The target is D-alanyl carrier protein from Bacillales, a small protein that carries D-alanine for the modification of teichoic acids. The site is a largely helical surface with adjoining loops, and the binder is an antibody Fv. Every structure and binding effect described here is a computational prediction, and none comes from experiment.

Target sequence: MEFNEKVLDLLAEVTETEEVKDDLNLNLFDEGLLDSMGTVQLLMEVESTLDITVPVSEFDRETWATPAMIIERLKEFE

Starting antibody: VH: QVQLQESGPGLVKPSQTLSLTCSFSGFSLNTDLIAIGWIRQPSGKGLEWLAHIDGEDETDYNPSLKSRLTISKDTSKNQVSLKITSVTAADTAVYFCARELKAFKSLASWGQGTLVTVSS VL: DIQMTQSTSSLSASVGDRVTITCRASQSIDDDLNWYQQKPGKAVKLLIYWATKLQSGVPSRFSGSGSGTDYTLTISSLQQEDFATYFCQQGYSLPWTFGQGTKLEIK

A model of the two together, with the target as the first chain:
């Protein structure tokens, strides 16, 4: 399974919507699709499923806001 | 469900060490994304953050109490402990533990609190 | 330490009123501002994080605004269950610090 597809599957699971696969520029925090607890769940599932650990210091609201951004940031820690 | 519960001695004599335990369930304390923090509130007063420990054993302490505080965890028991040495009446307060989401710098889930009175 | 000031310690309002509670930081805190609700005998509840974002399970009548040093919690239509004390907290630098609280009393 492609890396981008795996990340989008995790995002769809955490946000409980398939919209994240249709609009990769959707701001997940502004739309209320992702919140603080959902973000922590996502990063923990990314670690367990993709073996990627994101240091908490690398997370910020401006570069982790859309599916496209999240994919790009996760690739940096791959 | 995320749950946190504080336990403590209720009454402590001045100059002794106050020991508090936070028992938690519904999440794992195994990453740097989550910490358990301690906060206290003297009667009729504001909240004071004391310390936290995350799932990777990183700790931070409020500098105002720095030398008197020790925070530790026992992951096999899902517990976090706080010790405050050399207590005085000023340490009388309700003590809370809370689950901190570190990326958000927020205390997302709190226990109900436990009262500790420092008295002769 | 960053000092957080809630200039109003007590506020009276009626059910249905729009209520605002303010919080000022002693320096810019870059929207690392949280709002909490405390009721006697209950666990403290996180309402707002990142100054404006609603925590899961919090009614939409609550909102946060502000930037820099000046922040506001708004309840758009006050309900009976909103009678509580409200605290702001900065998450910009350790130690985390709280405002002194604003007690909301219903007339």
């Amino acid at each position: 399974m492609e890396f981008n597809e795996k990340v989008l599957d995790l995002l769809a699971e955490v946000t409980e919507t398939e919209e994240v696969k249709d609009d990769l520029n959707l701001n997940l925090f502004d739309e209320g699709l992702l919140d603080s607890m959902g973000t922590v769940q996502l990063l923990m599932e990314v670690e367990s499923t993709l073996d990627i650990t994101v240091p908490v210091s690398e997370f910020d609201r401006e570069t982790w806001a859309t599916p496209a951004m999240i994919i790009e940031r996760l690739k940096e820690f791959e | 469900q995320v749950q946190l519960q504080e336990s403590g001695p209720g009454l402590v004599k001045p100059s002794q060490t106050l020991s508090l335990t936070c028992s938690f369930s519904g999440f794992s304390l195994n990453t740097d994304l989550i910490a358990i923090g301690w906060i206290r509130q003297p009667s009729g007063k504001g909240l004071e953050w004391l310390a936290h420990i995350d799932g990777e054993d990183e700790t931070d302490y409020n500098p105002s109490l720095k030398s008197r505080l020790t925070i530790s965890k026992d992951t096999s028991k899902n517990q976090v402990s706080l010790k405050i040495t050399s207590v005085t009446a000023a340490d009388t307060a309700v003590y809370f533990c809370a689950r901190e989401l570190k990326a958000f710098k927020s205390l997302a889930s709190w226990g109900q609190g436990t009262l500790v009175t420092v008295s002769s | 330490d960053i000092q957080m000031t809630q200039s109003t310690s007590s506020l009276s309002a009626s059910v249905g009123d729009r209520v605002t509670i303010t919080c000022r930081a002693s320096q810019s805190i870059d929207d690392d501002l949280n709002w909490y609700q405390q009721k006697p005998g209950k666990a403290v509840k996180l309402l707002i994080y990142w100054a404006t974002k609603l925590q899961s399970g919090v009614p939409s009548r609550f909102s946060g605004s502000g930037s820099g040093t000046d922040y506001t919690l708004t309840i758009s239509s006050l309900q009976q269950e909103d009678f509580a004390t409200y605290f702001c907290q900065q998450g910009y630098s350790l130690p985390w610090t709280f405002g002194q609280g604003t007690k909301l009393e219903i007339k």

Numbering runs sequentially along each chain. The target's helices contribute F29, D30, S36, M37, T39, V40, L43, M44, E47 and V56 to the site, and its loops add D35, T53, V54, F59 and R61. Each design is built on and compared with the baseline, the best design so far, which at first is the starting antibody.

What happens with light-chain W50Y, which puts a smaller aromatic ring where tryptophan lies against target F29, F59 and R61? The change is predicted to destabilize the complex severely. No reliable binding arrangement emerges, so we can only infer that tyrosine covers this patch less well.

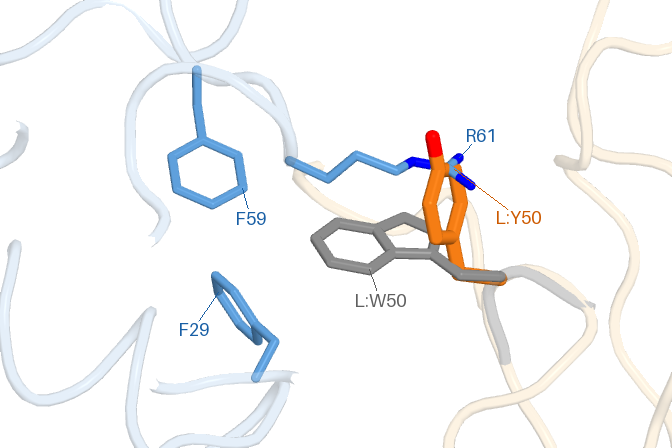
Light-chain W50Y is overlaid on the baseline pose near target F29, F59 and R61, with the old side chain gray, the new one orange and target residues blue. In every panel, a dashed line is a polar contact in that particular model; the discussion ignores those that don't recur across predictions.

Heavy-chain D32 touches target V56 and hydrogen-bonds to its backbone, so how does the nonpolar D32L fare? It is predicted to be very harmful, and the antibody's placement becomes uncertain. Leucine might seem a natural neighbor for valine, but hydrophobicity alone is apparently not enough here.

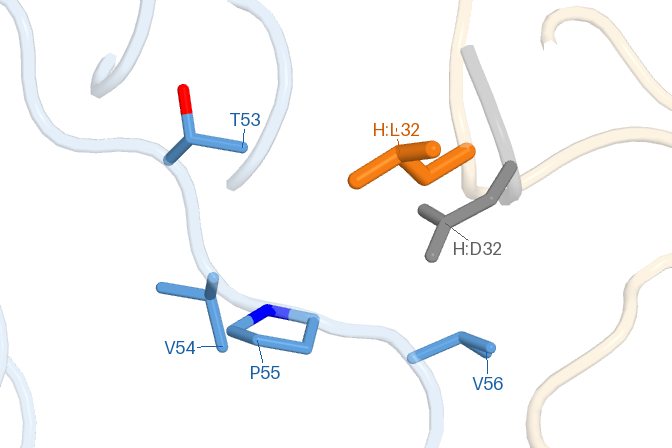
Heavy-chain D32L is overlaid on the baseline pose beside target T53, V54, P55 and V56.

Can a flexible side chain, through heavy-chain F104M, stand in for the ring that meets target F29, S36, T39 and F59? A large loss of stability is predicted. There is no trustworthy pose to inspect, though methionine plausibly lacks the flat, rigid surface that spans these residues.

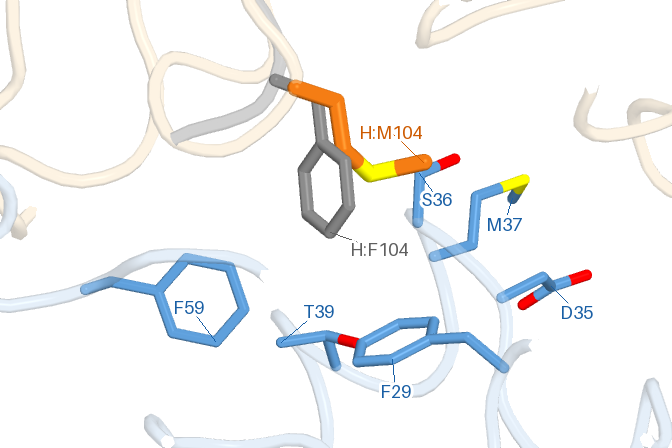
Heavy-chain F104M is laid onto the baseline pose among target F29, S36, T39 and F59.

What about light-chain K53R, which keeps the positive charge of a lysine salt-bridged to target D30? This is predicted to be strongly destabilizing. The new contacts cannot be established; perhaps arginine's broader tip fits poorly even though its charge is the same.

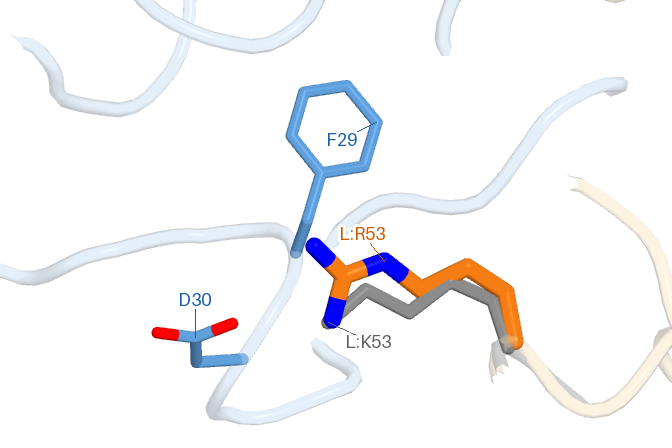
Light-chain K53R appears on the baseline pose with target F29 and D30.

What if two side chains shrink together, in light-chain Y49T + Q55N? The framework residue Y49 rests against target D35 and S36 and hydrogen-bonds to the S36 backbone, while Q55 also hydrogen-bonds to S36. The pair is predicted to do great harm, and no dependable pose results. The shorter residues may fail to reach S36, but we cannot divide the blame.

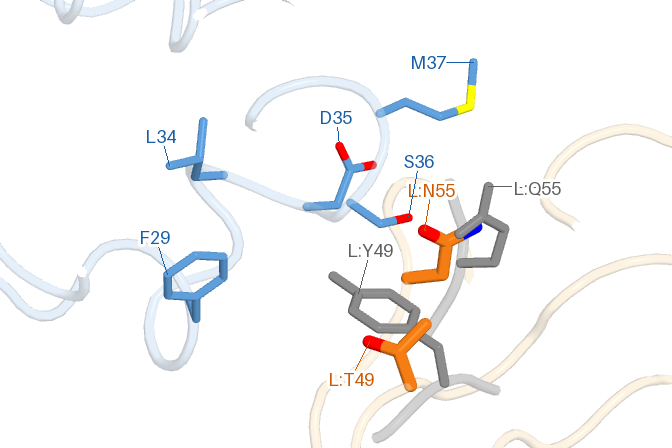
Light-chain Y49T + Q55N is shown near target F29, D35, S36 and M37.

Would a polar amide serve where tryptophan meets target F29, F59 and R61, as in light-chain W50Q? The complex is predicted to be far less stable, with its geometry unresolved. Glutamine can hydrogen-bond, but it probably cannot replace a broad ring against two phenylalanines.

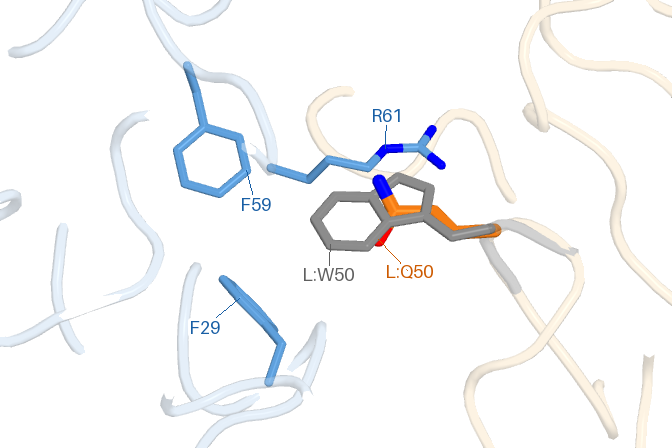
Light-chain W50Q is placed on the baseline pose beside target F29, F59 and R61.

What does light-chain T52D do, adding a negative charge where threonine has no consistent contact with the target? It is predicted to stabilize the complex, and this design becomes the baseline. The aspartate forms a salt bridge with target R61, and the light-chain W50 backbone gains a hydrogen bond to that arginine. There are costs: light-chain D32 loses its own bridge to R61, heavy-chain D32 loses its bond to the target V56 backbone, and R61 now lies near the positive light-chain K53. The new hold on R61 seems to outweigh them.

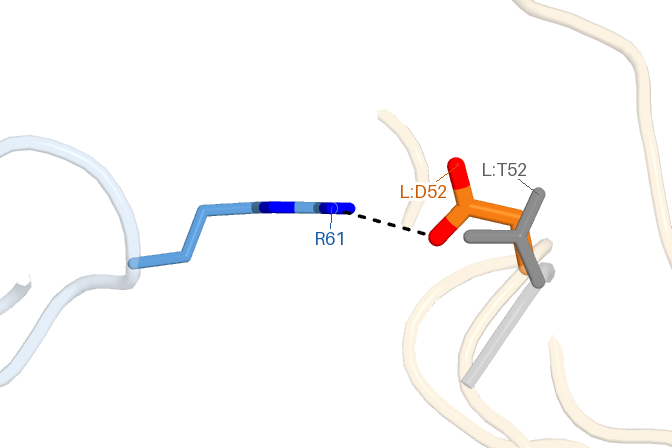
Light-chain T52D is shown with target R61.

Heavy-chain L101 now touches target S36 and M37, so what follows from enlarging it with L101F? The change is predicted to be harmful. Phenylalanine keeps both contacts and reaches target V40, but heavy-chain R99 loses contact with M37, and light-chain Y49 loses its packing and hydrogen bond at S36. The ring likely gains its extra contact by disturbing its neighbors.

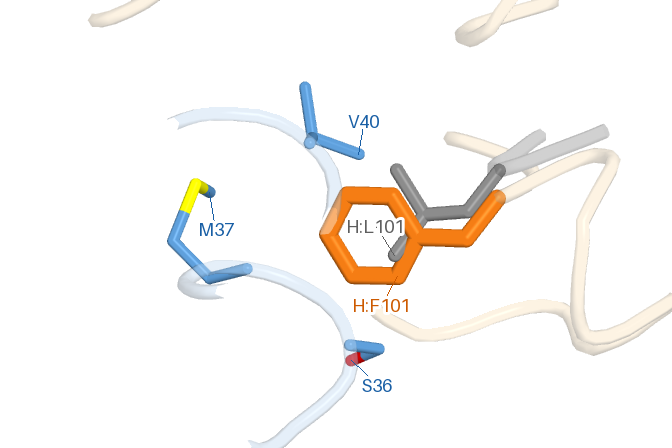
Heavy-chain L101F is shown beside target S36, M37 and V40.

How does the interface respond to heavy-chain F104L + light-chain W50E? The phenylalanine contacts target S36, T39 and F59, while the tryptophan covers F29, F59 and R61, with its backbone bonded to R61. Severe destabilization is predicted, and no convincing pose is found. Removing both rings around F59 is a plausible cause, though their effects are not separated.

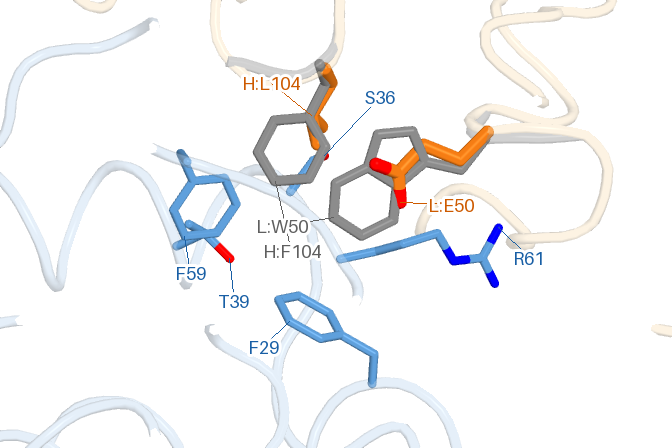
Heavy-chain F104L + light-chain W50E is overlaid on the baseline pose with target F29, S36, T39, F59 and R61.

And heavy-chain A103L, which lengthens an alanine that touches only target F59? This is predicted to stabilize the complex greatly, and it joins light-chain T52D in the baseline. Leucine reaches target L43 and V56 as well as F59, with no contacts lost elsewhere. It appears to fill a hydrophobic hollow that alanine leaves mostly empty.

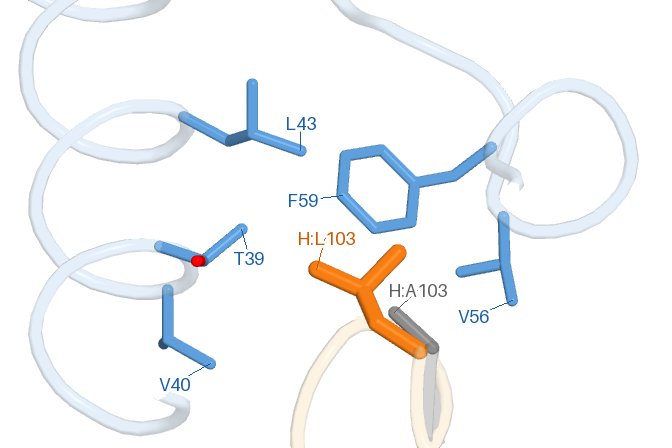
Heavy-chain A103L is shown among target T39, V40, L43, V56 and F59.

With that leucine against target L43, V56 and F59, what would you expect from the still larger heavy-chain L103W? It is predicted to be highly damaging, and the antibody no longer settles into a clear position. The hollow probably has room for leucine but not for a rigid double ring.

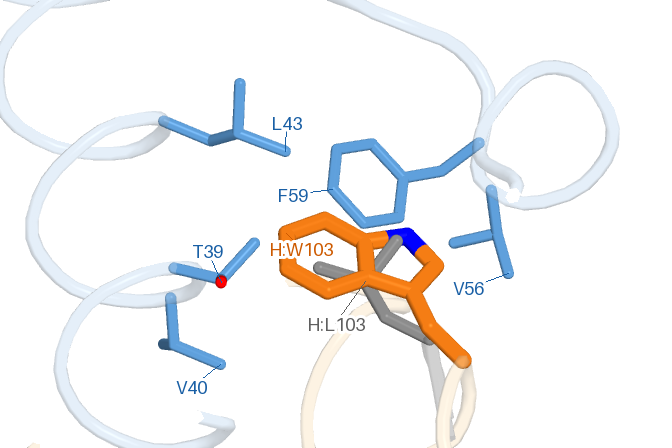
Heavy-chain L103W is shown with target T39, V40, L43, V56 and F59.

Can the tryptophan sit one position earlier, as in light-chain Y49W + W50E? In the baseline, Y49 touches target S36 and bonds to its backbone, and W50 lies against F29, F59 and R61. The prediction is a much less stable complex. Without a reliable pose neither change can be singled out, but tryptophan at 49 apparently does not make up for its absence at 50.

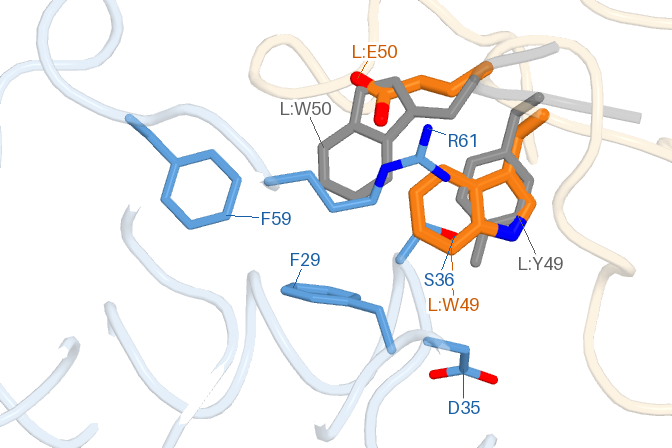
Light-chain Y49W + W50E is shown near target F29, D35, S36, F59 and R61.

What comes of removing two charges with heavy-chain D32Y + light-chain K53I? By now the aspartate only grazes target V56, while the lysine touches F29, forms a salt bridge with D30 and sits near the like-charged R61. The pair is predicted to be helpful, and both changes enter the baseline. Tyrosine lies along target T53, V54 and V56 and hydrogen-bonds to the V54 backbone, isoleucine rests against R61, and heavy-chain T31 picks up target M44. Better loop packing and relief of charge repulsion could each offset the lost salt bridge, so neither change takes the credit alone.

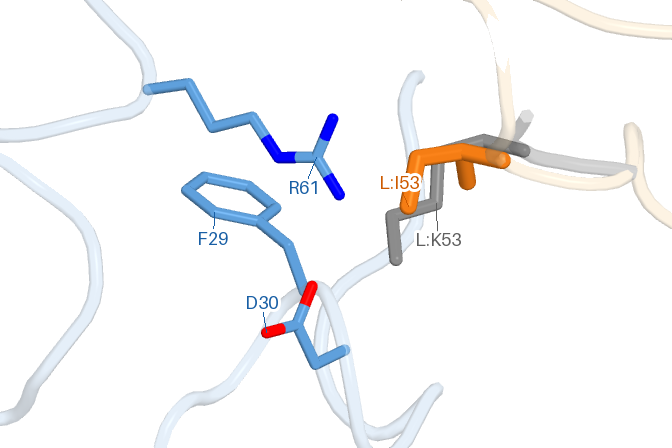
Light-chain K53I is shown with target F29, D30 and R61.

Where tyrosine contacts target S36 and bonds to its backbone, what is the effect of light-chain Y49P? It is predicted to destabilize the complex sharply. Proline scarcely reaches S36 and makes no hydrogen bond. Light-chain I53 gains target F29, but heavy-chain T31, K102 and F104 lose target M44, V56 and F59 respectively, suggesting a shift across the interface.

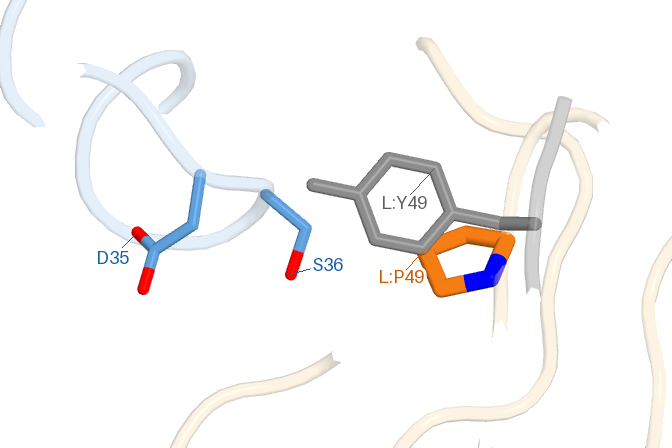
Light-chain Y49P is shown beside target D35 and S36.

How about swapping in related side chains, with heavy-chain K102R + light-chain Y49H? The lysine leans on target V56, and the tyrosine packs and hydrogen-bonds at S36. This design is predicted to be harmful. Arginine keeps the V56 contact, but histidine only brushes S36, and heavy-chain T31 loses target M44. The reduced contact at S36 is a likely contributor, although arginine may share responsibility.

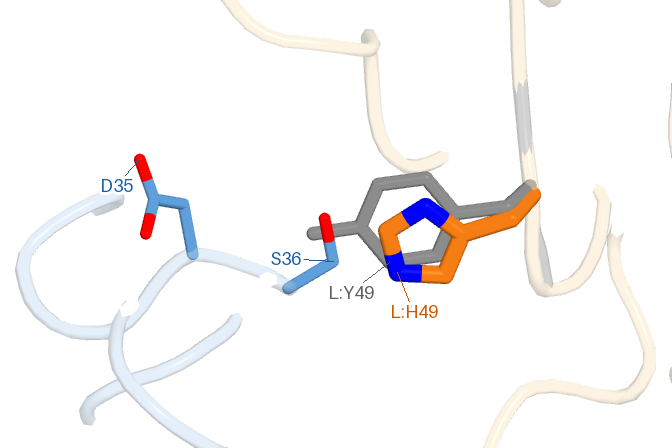
Light-chain Y49H is shown beside target D35 and S36.

Since heavy-chain K102 rests on the nonpolar target V56, how does K102W compare? A large drop in stability is predicted. Tryptophan still touches V56 and no other contact changes, so the contacts do not explain this result.

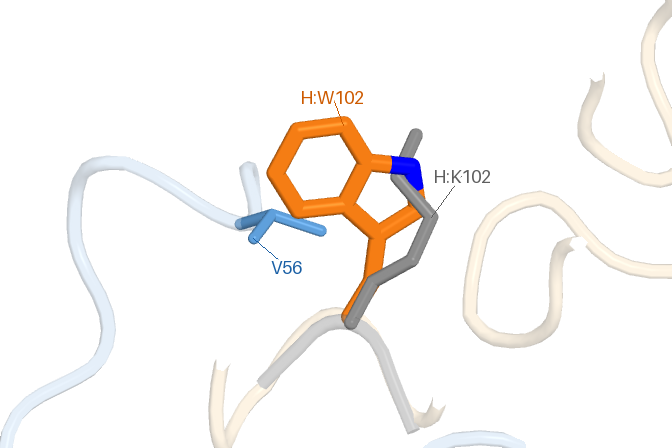
Heavy-chain K102W is shown with target V56.

Does light-chain W50Y behave differently on the present baseline, where tryptophan covers target F29, F59 and R61 and its backbone bonds to R61? Again it is predicted to be very harmful. This time there is a pose to read: tyrosine touches R61 but loses both phenylalanines and the hydrogen bond. Heavy-chain L103 gains target T39, while heavy-chain R99 loses M37. This supports the inference that the patch needs tryptophan's full breadth.

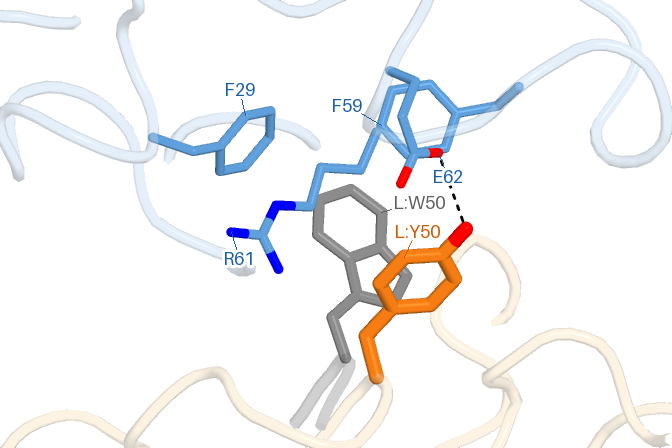
Light-chain W50Y is shown near target F29, F59, R61 and E62.

What of heavy-chain G55S, which adds a small polar side chain where glycine makes no lasting target contact? It is predicted to be harmless but of no clear benefit, so the baseline stays. Serine makes no lasting contact either. Heavy-chain E56 is no longer close to the like-charged target E47, and heavy-chain F104 loses target F59, effects that may roughly cancel.

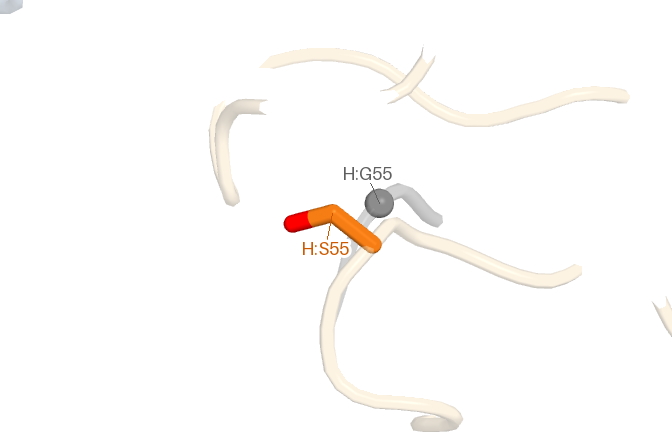
Heavy-chain G55S is shown with no target residue close enough to draw.

The best design overall carries heavy-chain D32Y + A103L and light-chain T52D + K53I. It is predicted to form a far more stable complex than the starting antibody, and its interface is modelled with confidence.

Its sequence: VH: QVQLQESGPGLVKPSQTLSLTCSFSGFSLNTYLIAIGWIRQPSGKGLEWLAHIDGEDETDYNPSLKSRLTISKDTSKNQVSLKITSVTAADTAVYFCARELKLFKSLASWGQGTLVTVSS VL: DIQMTQSTSSLSASVGDRVTITCRASQSIDDDLNWYQQKPGKAVKLLIYWADILQSGVPSRFSGSGSGTDYTLTISSLQQEDFATYFCQQGYSLPWTFGQGTKLEIK

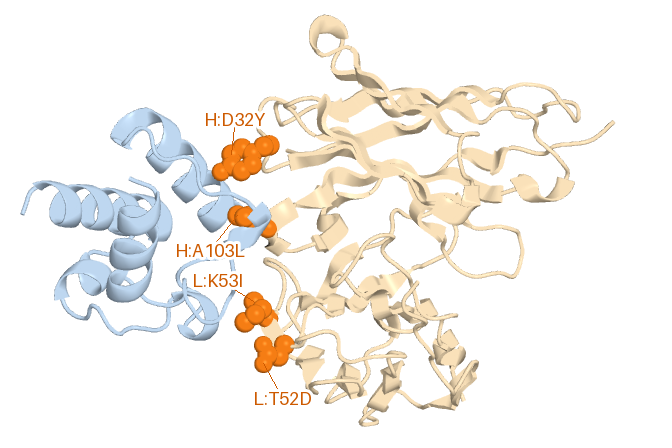
The whole final complex is shown with the target pale blue, the antibody pale orange and the side chains that differ from the start as orange spheres.

So what does this target want from a binder? The predictions favor hydrophobic side chains of well-matched size around target F59: tryptophan at light-chain 50, phenylalanine at heavy-chain 104, and leucine at heavy-chain 103, which also reaches target L43 and V56. Around target S36, they favor leucine at heavy-chain 101 and a hydrogen-bonding tyrosine at light-chain 49. They also favor aspartate at light-chain 52 to pair with target R61 and, as a combination, tyrosine at heavy-chain 32 along the target V54 loop with isoleucine at light-chain 53.

They disfavor trimming the aromatic residues at light-chain 49 and 50 or heavy-chain 104, and putting bulky rings at heavy-chain 101, 102 or 103. Leucine at heavy-chain 32 and arginine at light-chain 53 are also predicted to be poor choices, which suggests that matching hydrophobicity or charge helps only when the shape fits too.